User: The target is a globin domain-containing protein from hard ticks (Ixodidae), possibly just one domain of it: MGNSSSADSSLADTVTGLSNLEKQAIRDTWAWFKKQIRTSSVAIFVVLFLRYPEYQKMFPLFADHPTAELPKNPKMLAHSLTFAYAITSIVDRPVCLLEFSLRPTLDEPETVEELVRKLATAHAPRSPTMSTQFEHMGCAVVDVLGEKLGAAMTPTATAAWRKLFAFIVSTSAKVFEDAHVRNFSEVLAETASSAVPGSASGAVSPK

The starting binder is this nanobody: DVQLQASGGGSVQAGGSLRLSCVASQNIFDMVPVGWYRQVPGSQRERVALIFLSFTFLAGSVEGRFTISRDNAKNSIYLQMNNLKPEDSAVYYCRAYDDGGYWGQGTQVTVSS

The predicted pose of the binder on its target:
């Protein structure tokens, strides 16, 4: 962990593919995003749902609402904030006065991987094409960051965020593939007794 | 209550062009999605084009033929409709979802074959 902070800030870690320079660009741009986290996080979902109306139908709380009304919907705000806090947990350090020596989570790439695996596990039962949905979500995040930050969203920062989402998507795809195999096997094994969903719950990820 | 006034409709032959305008009584275009919907009698209204922030969203049936734009100084959005087809005939409504669901009168577009 943290070995990429020793000498060469351009050297990428072997888990996420992010260099220290790229990790810093992600943290700096996310810090700006958080200053307007309420409106910015809702904008991500509105852009996503306007691009892909079928994704909105996967959220029972919002399925029947016109997408253009969602910016005023308190349930949309709550869901969007939960999503933004999940990203924060991946890219930022925990805030604690007594633990201000804590390292940013991006400097612990194995921890990032486990957070992503936990997020993906919570989403695995929702859709057979969830990897594609994560990819489109990443594009919406990058685009809204660019809109909100303007020139502060440099080409380096843009590329860094795309690398982070590429890692999230590829890691999540492995979880989804494994979960589909395991769920099928578990259903066959449990057909004679009672059905209990095998998916993890209580993850930071939204519904 | 924000009022939206749509205009610019009319009759045109297939292949022709029209430009619709929508003027808002207040500047709302930076805060909520705003855009154009259309309705043929007996059918549900369908989304044609929206603008939100700097992003635009066009229905597949009009992509490549219609363009949405805005002019913040005039509190207006525009729908440029090129290569019109008879199936584009409808009443076109301008709507911002900050106004509680009122649609107004709309503007009729009729495309003859």

Where do they meet?

Reply: On a helical surface of the target. The nanobody's CDR2 covers a hydrophobic patch of target A43, V46, V47, L50 and V144, bordered by R51, D143 and E147. CDR1 and CDR3 reach toward target A68. Numbering is sequential along each chain and follows no antibody scheme. All structures and binding changes here are computed predictions, with no laboratory measurement behind them.

User: What does I28->F do in round 1?

Reply: Binder I28, in CDR1, has no steady contact with the target. The mutation is predicted to improve binding, and this becomes the working design. F28 makes no lasting contact either, but binder M31 now rests on target T39 and A43, and binder S54 gains a backbone hydrogen bond to target E147. The ring may act indirectly, by repositioning the loop.

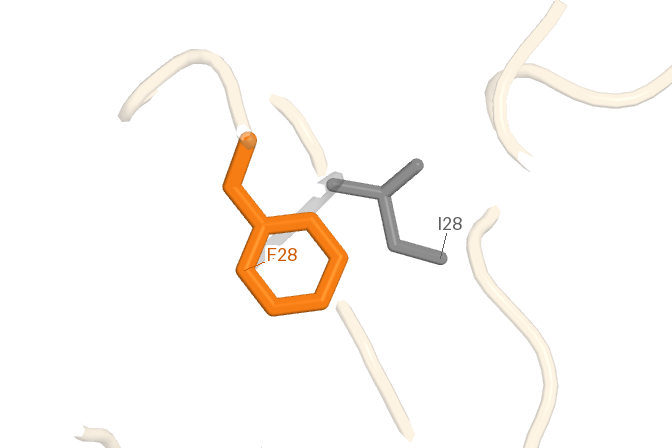
I28->F, with no target residue near enough to draw; close-ups show the old side chain in gray, the new one in orange and target residues in blue. Only one of the repeated predictions is pictured each time, with dashes for its possible hydrogen bonds; the text counts only contacts that most of the models share.

User: What about F57->P in round 2?

Reply: Binder F57, in CDR2, lies against target L50 and R51. The variant is expected to be a much weaker binder and is dropped. It cannot be placed reliably on the target. Proline probably costs a broad hydrophobic contact, and may also distort the backbone.

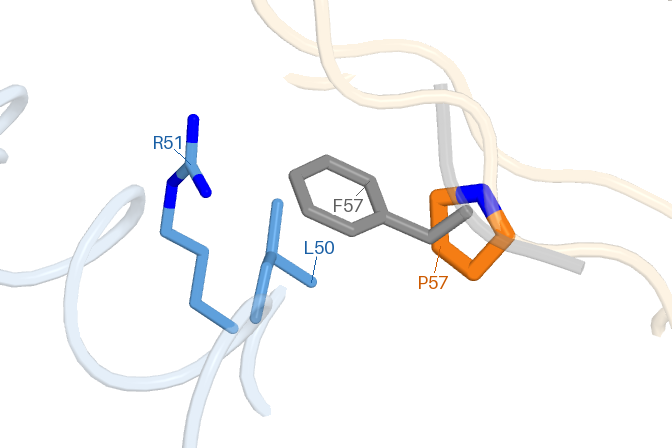
F57->P beside target L50 and R51.

User: Round 3 is M31->F + G100->R. How does it fare?

Reply: Binder M31 touches target T39, V42 and A43, while G100 in CDR3 has no stable partner. The modelled interface deteriorates, so the working design stands. F31 keeps target T39 and A43 but trades V42 for K148, and R100 finds no steady contact. These shifts do not show which mutation is responsible.

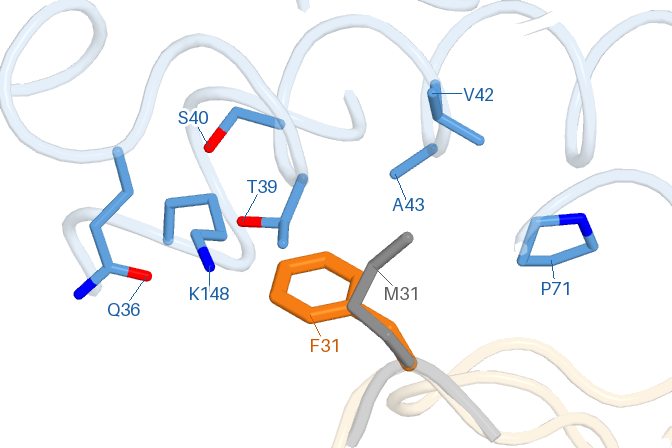
M31->F among target residues including T39, V42, A43 and K148.

User: And round 4, L50->F + L53->I + F55->L + Y97->E?

Reply: In CDR2, binder L50 meets the target's own L50, L53 touches target E147, and F55 lies on target V47, D143 and E147. Binder Y97, in CDR3, contacts target A68 and E69. The set is predicted to impair binding severely and is discarded. No dependable bound arrangement emerges. Losing the F55 ring or putting glutamate near target E69 could each be costly, but their effects cannot be separated.

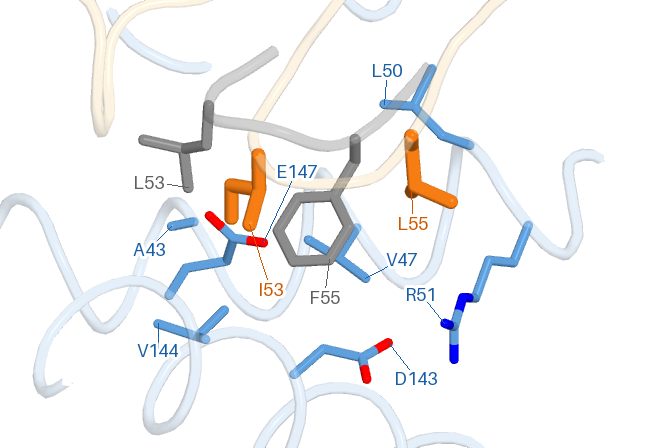
F55->L + L53->I near target V47, D143, V144 and E147.

User: What happens with L53->F in round 5?

Reply: Binder L53 leans on target E147. This mutation is expected to hurt considerably, so leucine stays. F53 keeps that contact and adds target A43 and K148, while binder M31 loses target A43 and binder Y97 reaches target K72. The larger ring may crowd CDR1 away from the helix. Touching more residues need not mean fitting better.

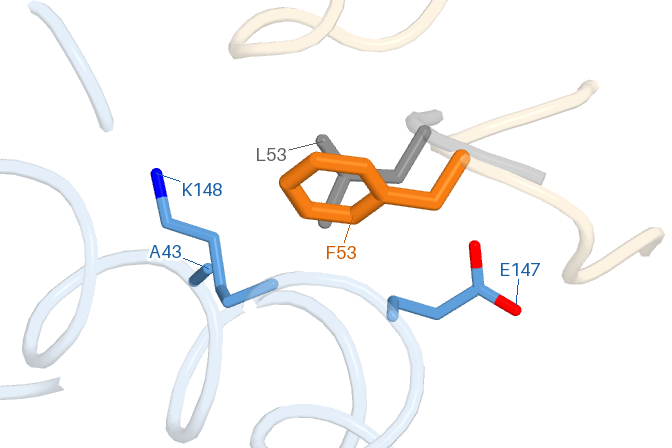
L53->F with target A43, E147 and K148.

User: How about M31->Y in round 6?

Reply: Binder M31 sits against target T39, V42 and A43. The variant is expected to be a weaker binder and is not kept. Y31 only grazes target P71, and the backbone hydrogen bond between binder S54 and target E147 disappears. Tyrosine apparently fails to settle where methionine does, perhaps because its hydroxyl is costly to bury.

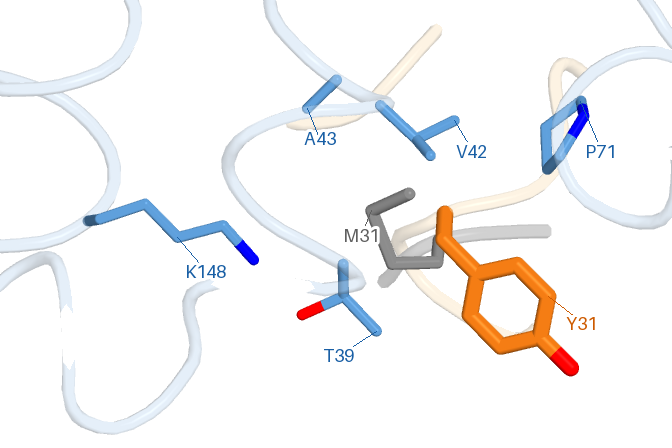
M31->Y near target T39, V42, A43 and P71.

User: Round 7 brings F29->S + V34->M. What follows?

Reply: Neither of these CDR1 residues touches the target consistently. The modelled interface improves, and both mutations enter the working design. S29 and M34 also lack steady contacts, but binder D99 in CDR3 gains a salt bridge to target K72. A change in how the loops are supported is plausible, though neither mutation can be credited alone.

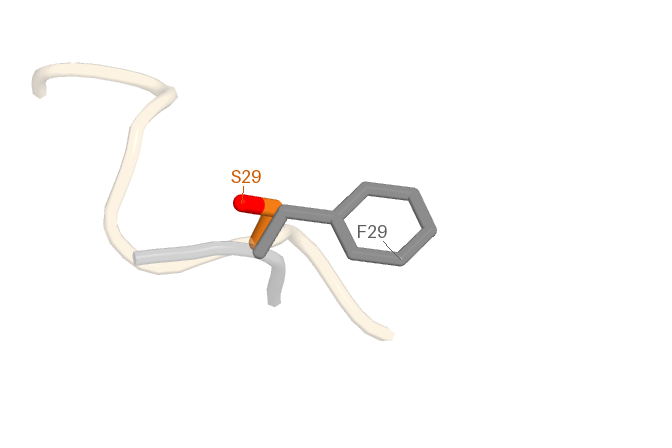
F29->S, with no target residue close enough to appear.

User: What does round 8, P33->L + F52->V, do?

Reply: Binder P33 in CDR1 contacts target A68 and P71, and F52 in CDR2 spans target A43, V46, V47 and L50. The pair is predicted to impair binding and is set aside. L33 retains only target A68, and V52 only target V46 and V47. Binder V32 takes over target T39 and A43 from M31, binder L53 reaches target K148, and binder S54 loses its backbone hydrogen bond. Valine probably covers too little of the patch, and removing proline may loosen CDR1.

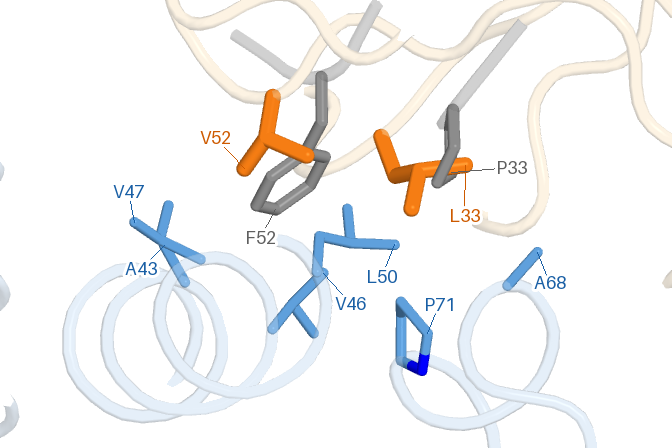
F52->V + P33->L with target A43, V46, V47, L50, A68 and P71.

User: And M31->E + F55->R + Y97->F + D98->G in round 9?

Reply: Binder M31 touches target T39 and A43, and F55 nestles among target V47, D143, V144 and E147. Binder Y97 meets target A68, and D98 forms a salt bridge with target K72. The modelled interface deteriorates sharply, and none of these is carried forward. The complex is too uncertain for contacts to be read. Putting charges where nonpolar side chains pack is a likely cause, and removing the salt bridge may contribute.

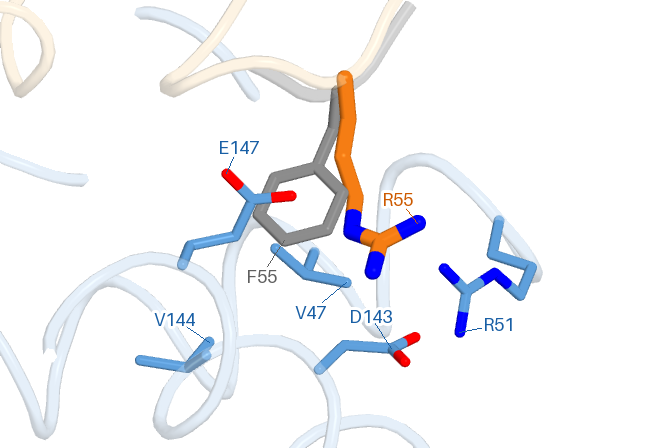
F55->R beside target V47, R51, D143, V144 and E147.

User: What comes of F55->Y + F57->P in round 10?

Reply: Binder F55 contacts target V47, D143, V144 and E147, while F57 covers target L50 and R51. The mutations are expected to hurt greatly, leaving the working design unchanged. Y55 lies on target V47 and R51 and hydrogen bonds to D143, but P57 hardly reaches target L50. Binder F52 loses target V47, and the binder's S54 backbone bond and D99 salt bridge also go. Given round 2, proline alone could explain the result, so the tyrosine's effect is unclear.

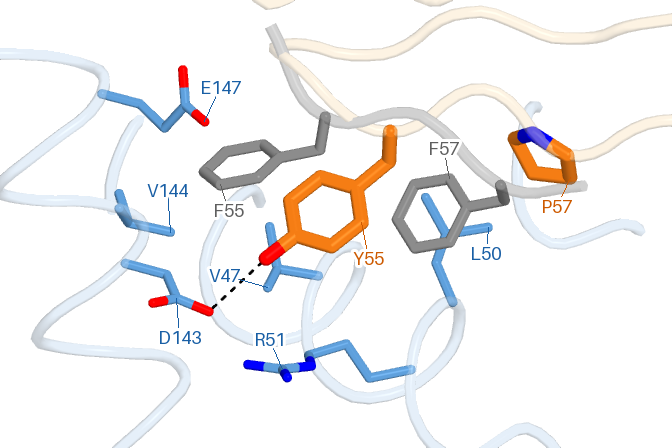
F55->Y + F57->P near target V47, L50, R51 and D143.

User: Round 11 is Y97->R. What is the prediction?

Reply: Binder Y97 rests on target A68. This variant is expected to be a weaker binder and is dropped. R97 brings its positive charge close to target K72, and the salt bridge from binder D99 breaks. Binder P33 also leaves target P71, and binder L50 leaves target L50. Repulsion between like charges is the likely reason.

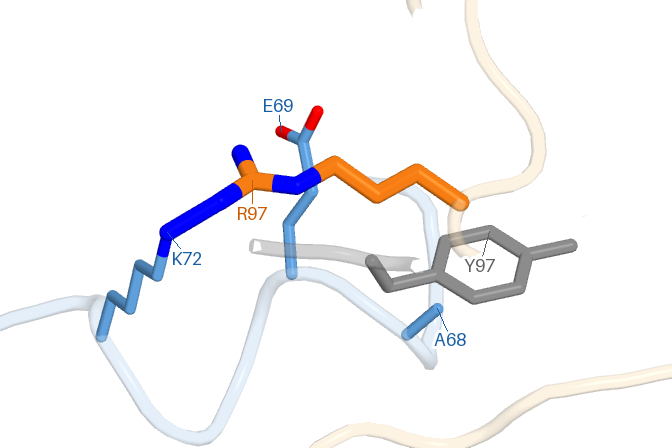
Y97->R with target A68, E69 and K72.

User: How does F55->W + Y97->V do in round 12?

Reply: Binder F55 sits among target V47, D143, V144 and E147, with Y97 against target A68. Together the mutations are predicted to impair binding markedly, so neither is kept. W55 has the same partners, and V97 touches target A68 and E69, but binder D98 and D99 lose their salt bridges to target K72. Tryptophan may be too bulky, or valine may reshape CDR3.

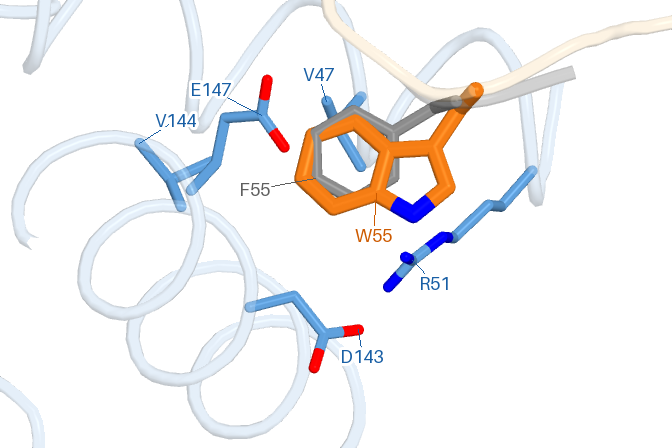
F55->W among target V47, R51, D143, V144 and E147.

User: And round 13, F52->V + S54->D + F57->W + D99->T?

Reply: Binder F52 and F57 cover the target helix from A43 to R51. Binder S54 hydrogen bonds to target E147, and D99 pairs with target K72. The result is expected to be a far weaker binder and is discarded. It has no trustworthy placement on the target. Aspartate could repel target E147, and valine could leave hydrophobic surface uncovered, but this round isolates neither effect.

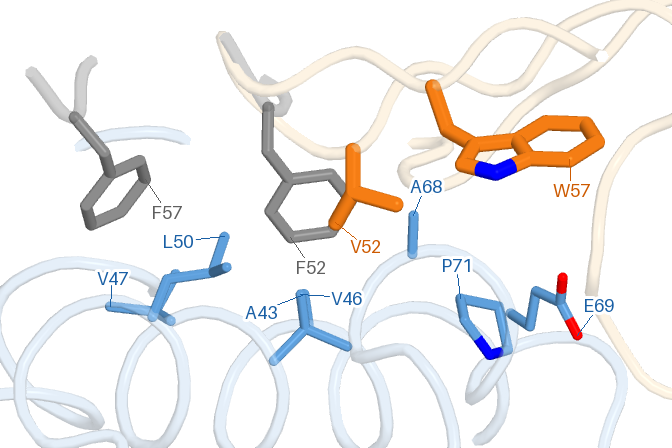
F52->V + F57->W near target residues including A43, V46, V47 and L50.

User: What about M31->F + Y97->F + G100->R + G101->S in round 14?

Reply: Binder M31 touches target T39 and A43, Y97 touches target A68, and the CDR3 glycines have no steady partners. The combination is expected to help and becomes the working design. F31 lies on target T39, V42 and P71, and F97 on target A68 and E69. R100 and S101 make no lasting contact, and binder D99 loses its salt bridge.

M31->F + G100->R is predicted to impair binding in round 3, where the ring touches target A43 and K148 instead of V42 and P71. The accompanying mutations, or those from round 7, may let it sit differently here. No single mutation can take the credit.

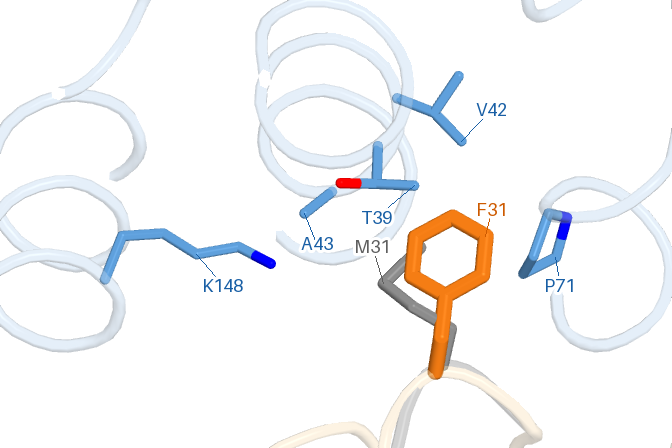
M31->F with target T39, V42, A43, P71 and K148.

User: Round 15 is F57->N + F97->P. How does it go?

Reply: Binder F57 rests on target L50, and F97 on target A68 and E69. The modelled interface deteriorates substantially, so the working design holds. N57 hydrogen bonds to the backbone of target L50, and P97 keeps the same neighbours. Binder F31 shifts from target V42 and P71 to A43 and K148, binder F52 loses target P71, and binder F55 gains target R51. The hydrogen bond probably cannot replace the ring's packing, and proline may disturb the loops.

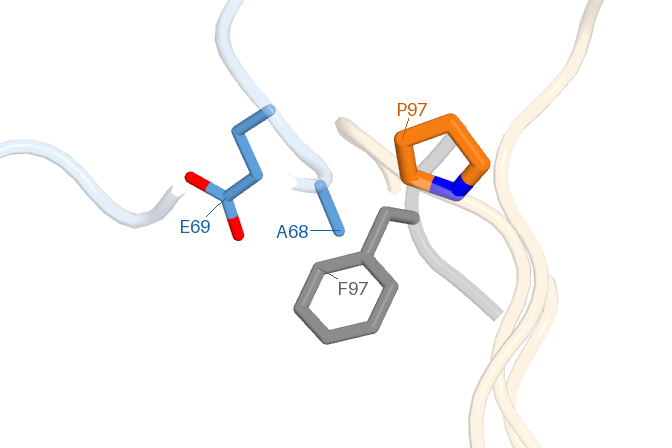
F97->P beside target A68 and E69.

User: What does F57->W + D99->E do in round 16?

Reply: Binder F57 lies on target L50, and D99 just brushes target K72. The pair is expected to hurt and is not adopted. W57 and E99 make the same contacts as before, so the contacts do not explain the outcome.

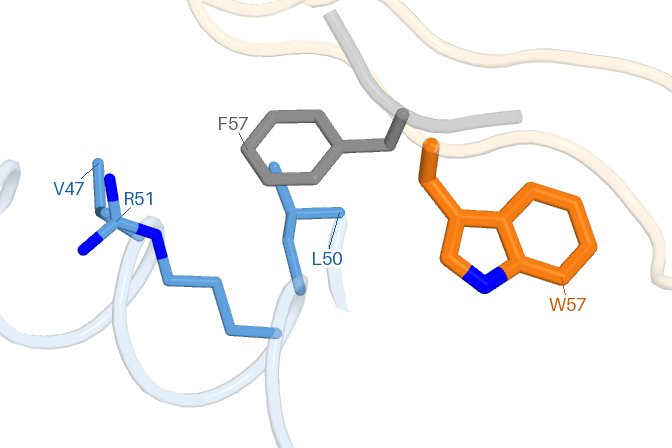
F57->W near target V47, L50 and R51.

User: Which design comes out best overall?

Reply: The one from round 14, carrying I28->F + F29->S + M31->F + V34->M + Y97->F + G100->R + G101->S. It is expected to be a much stronger binder than the starting nanobody, and its interface is modelled with confidence. Its sequence is: DVQLQASGGGSVQAGGSLRLSCVASQNFSDFVPMGWYRQVPGSQRERVALIFLSFTFLAGSVEGRFTISRDNAKNSIYLQMNNLKPEDSAVYYCRAFDDRSYWGQGTQVTVSS

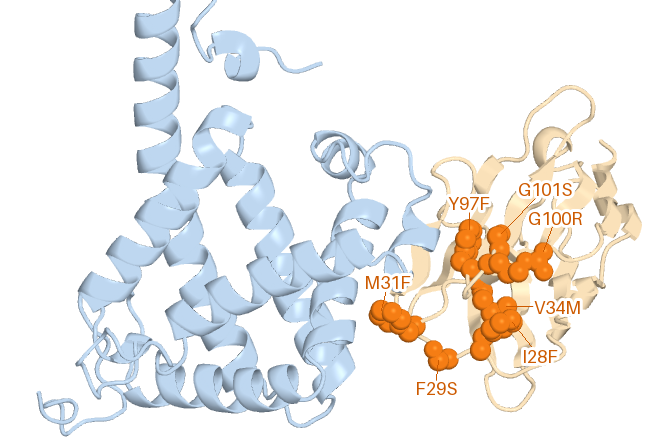
The whole final complex, with the target in pale blue, the binder in pale orange and side chains that differ from the start as orange spheres.

User: So what does this target want from a binder?

Reply: The predictions favor keeping CDR2 as the core. Phenylalanines at binder positions 52, 55 and 57 cover the hydrophobic patch, supported by binder L50. Beside target E147, they favor leucine at binder position 53 and a small, neutral hydrogen bond donor at 54.

Around that core, they favor binder P33 against target A68 and P71, and an uncharged aromatic ring at 97 against target A68 and E69. Binder position 31 suits a nonpolar side chain, methionine or phenylalanine depending on the surrounding sequence. CDR1 positions without direct contacts are also worth varying, while the salt bridge from binder D99 to target K72 appears dispensable.

Single mutations argue against binder P57, F53, Y31 and R97. Less certainly, since they come in combinations, the predictions also disfavor shrinking binder F52, replacing F55, and putting a negative charge at 31 or 54.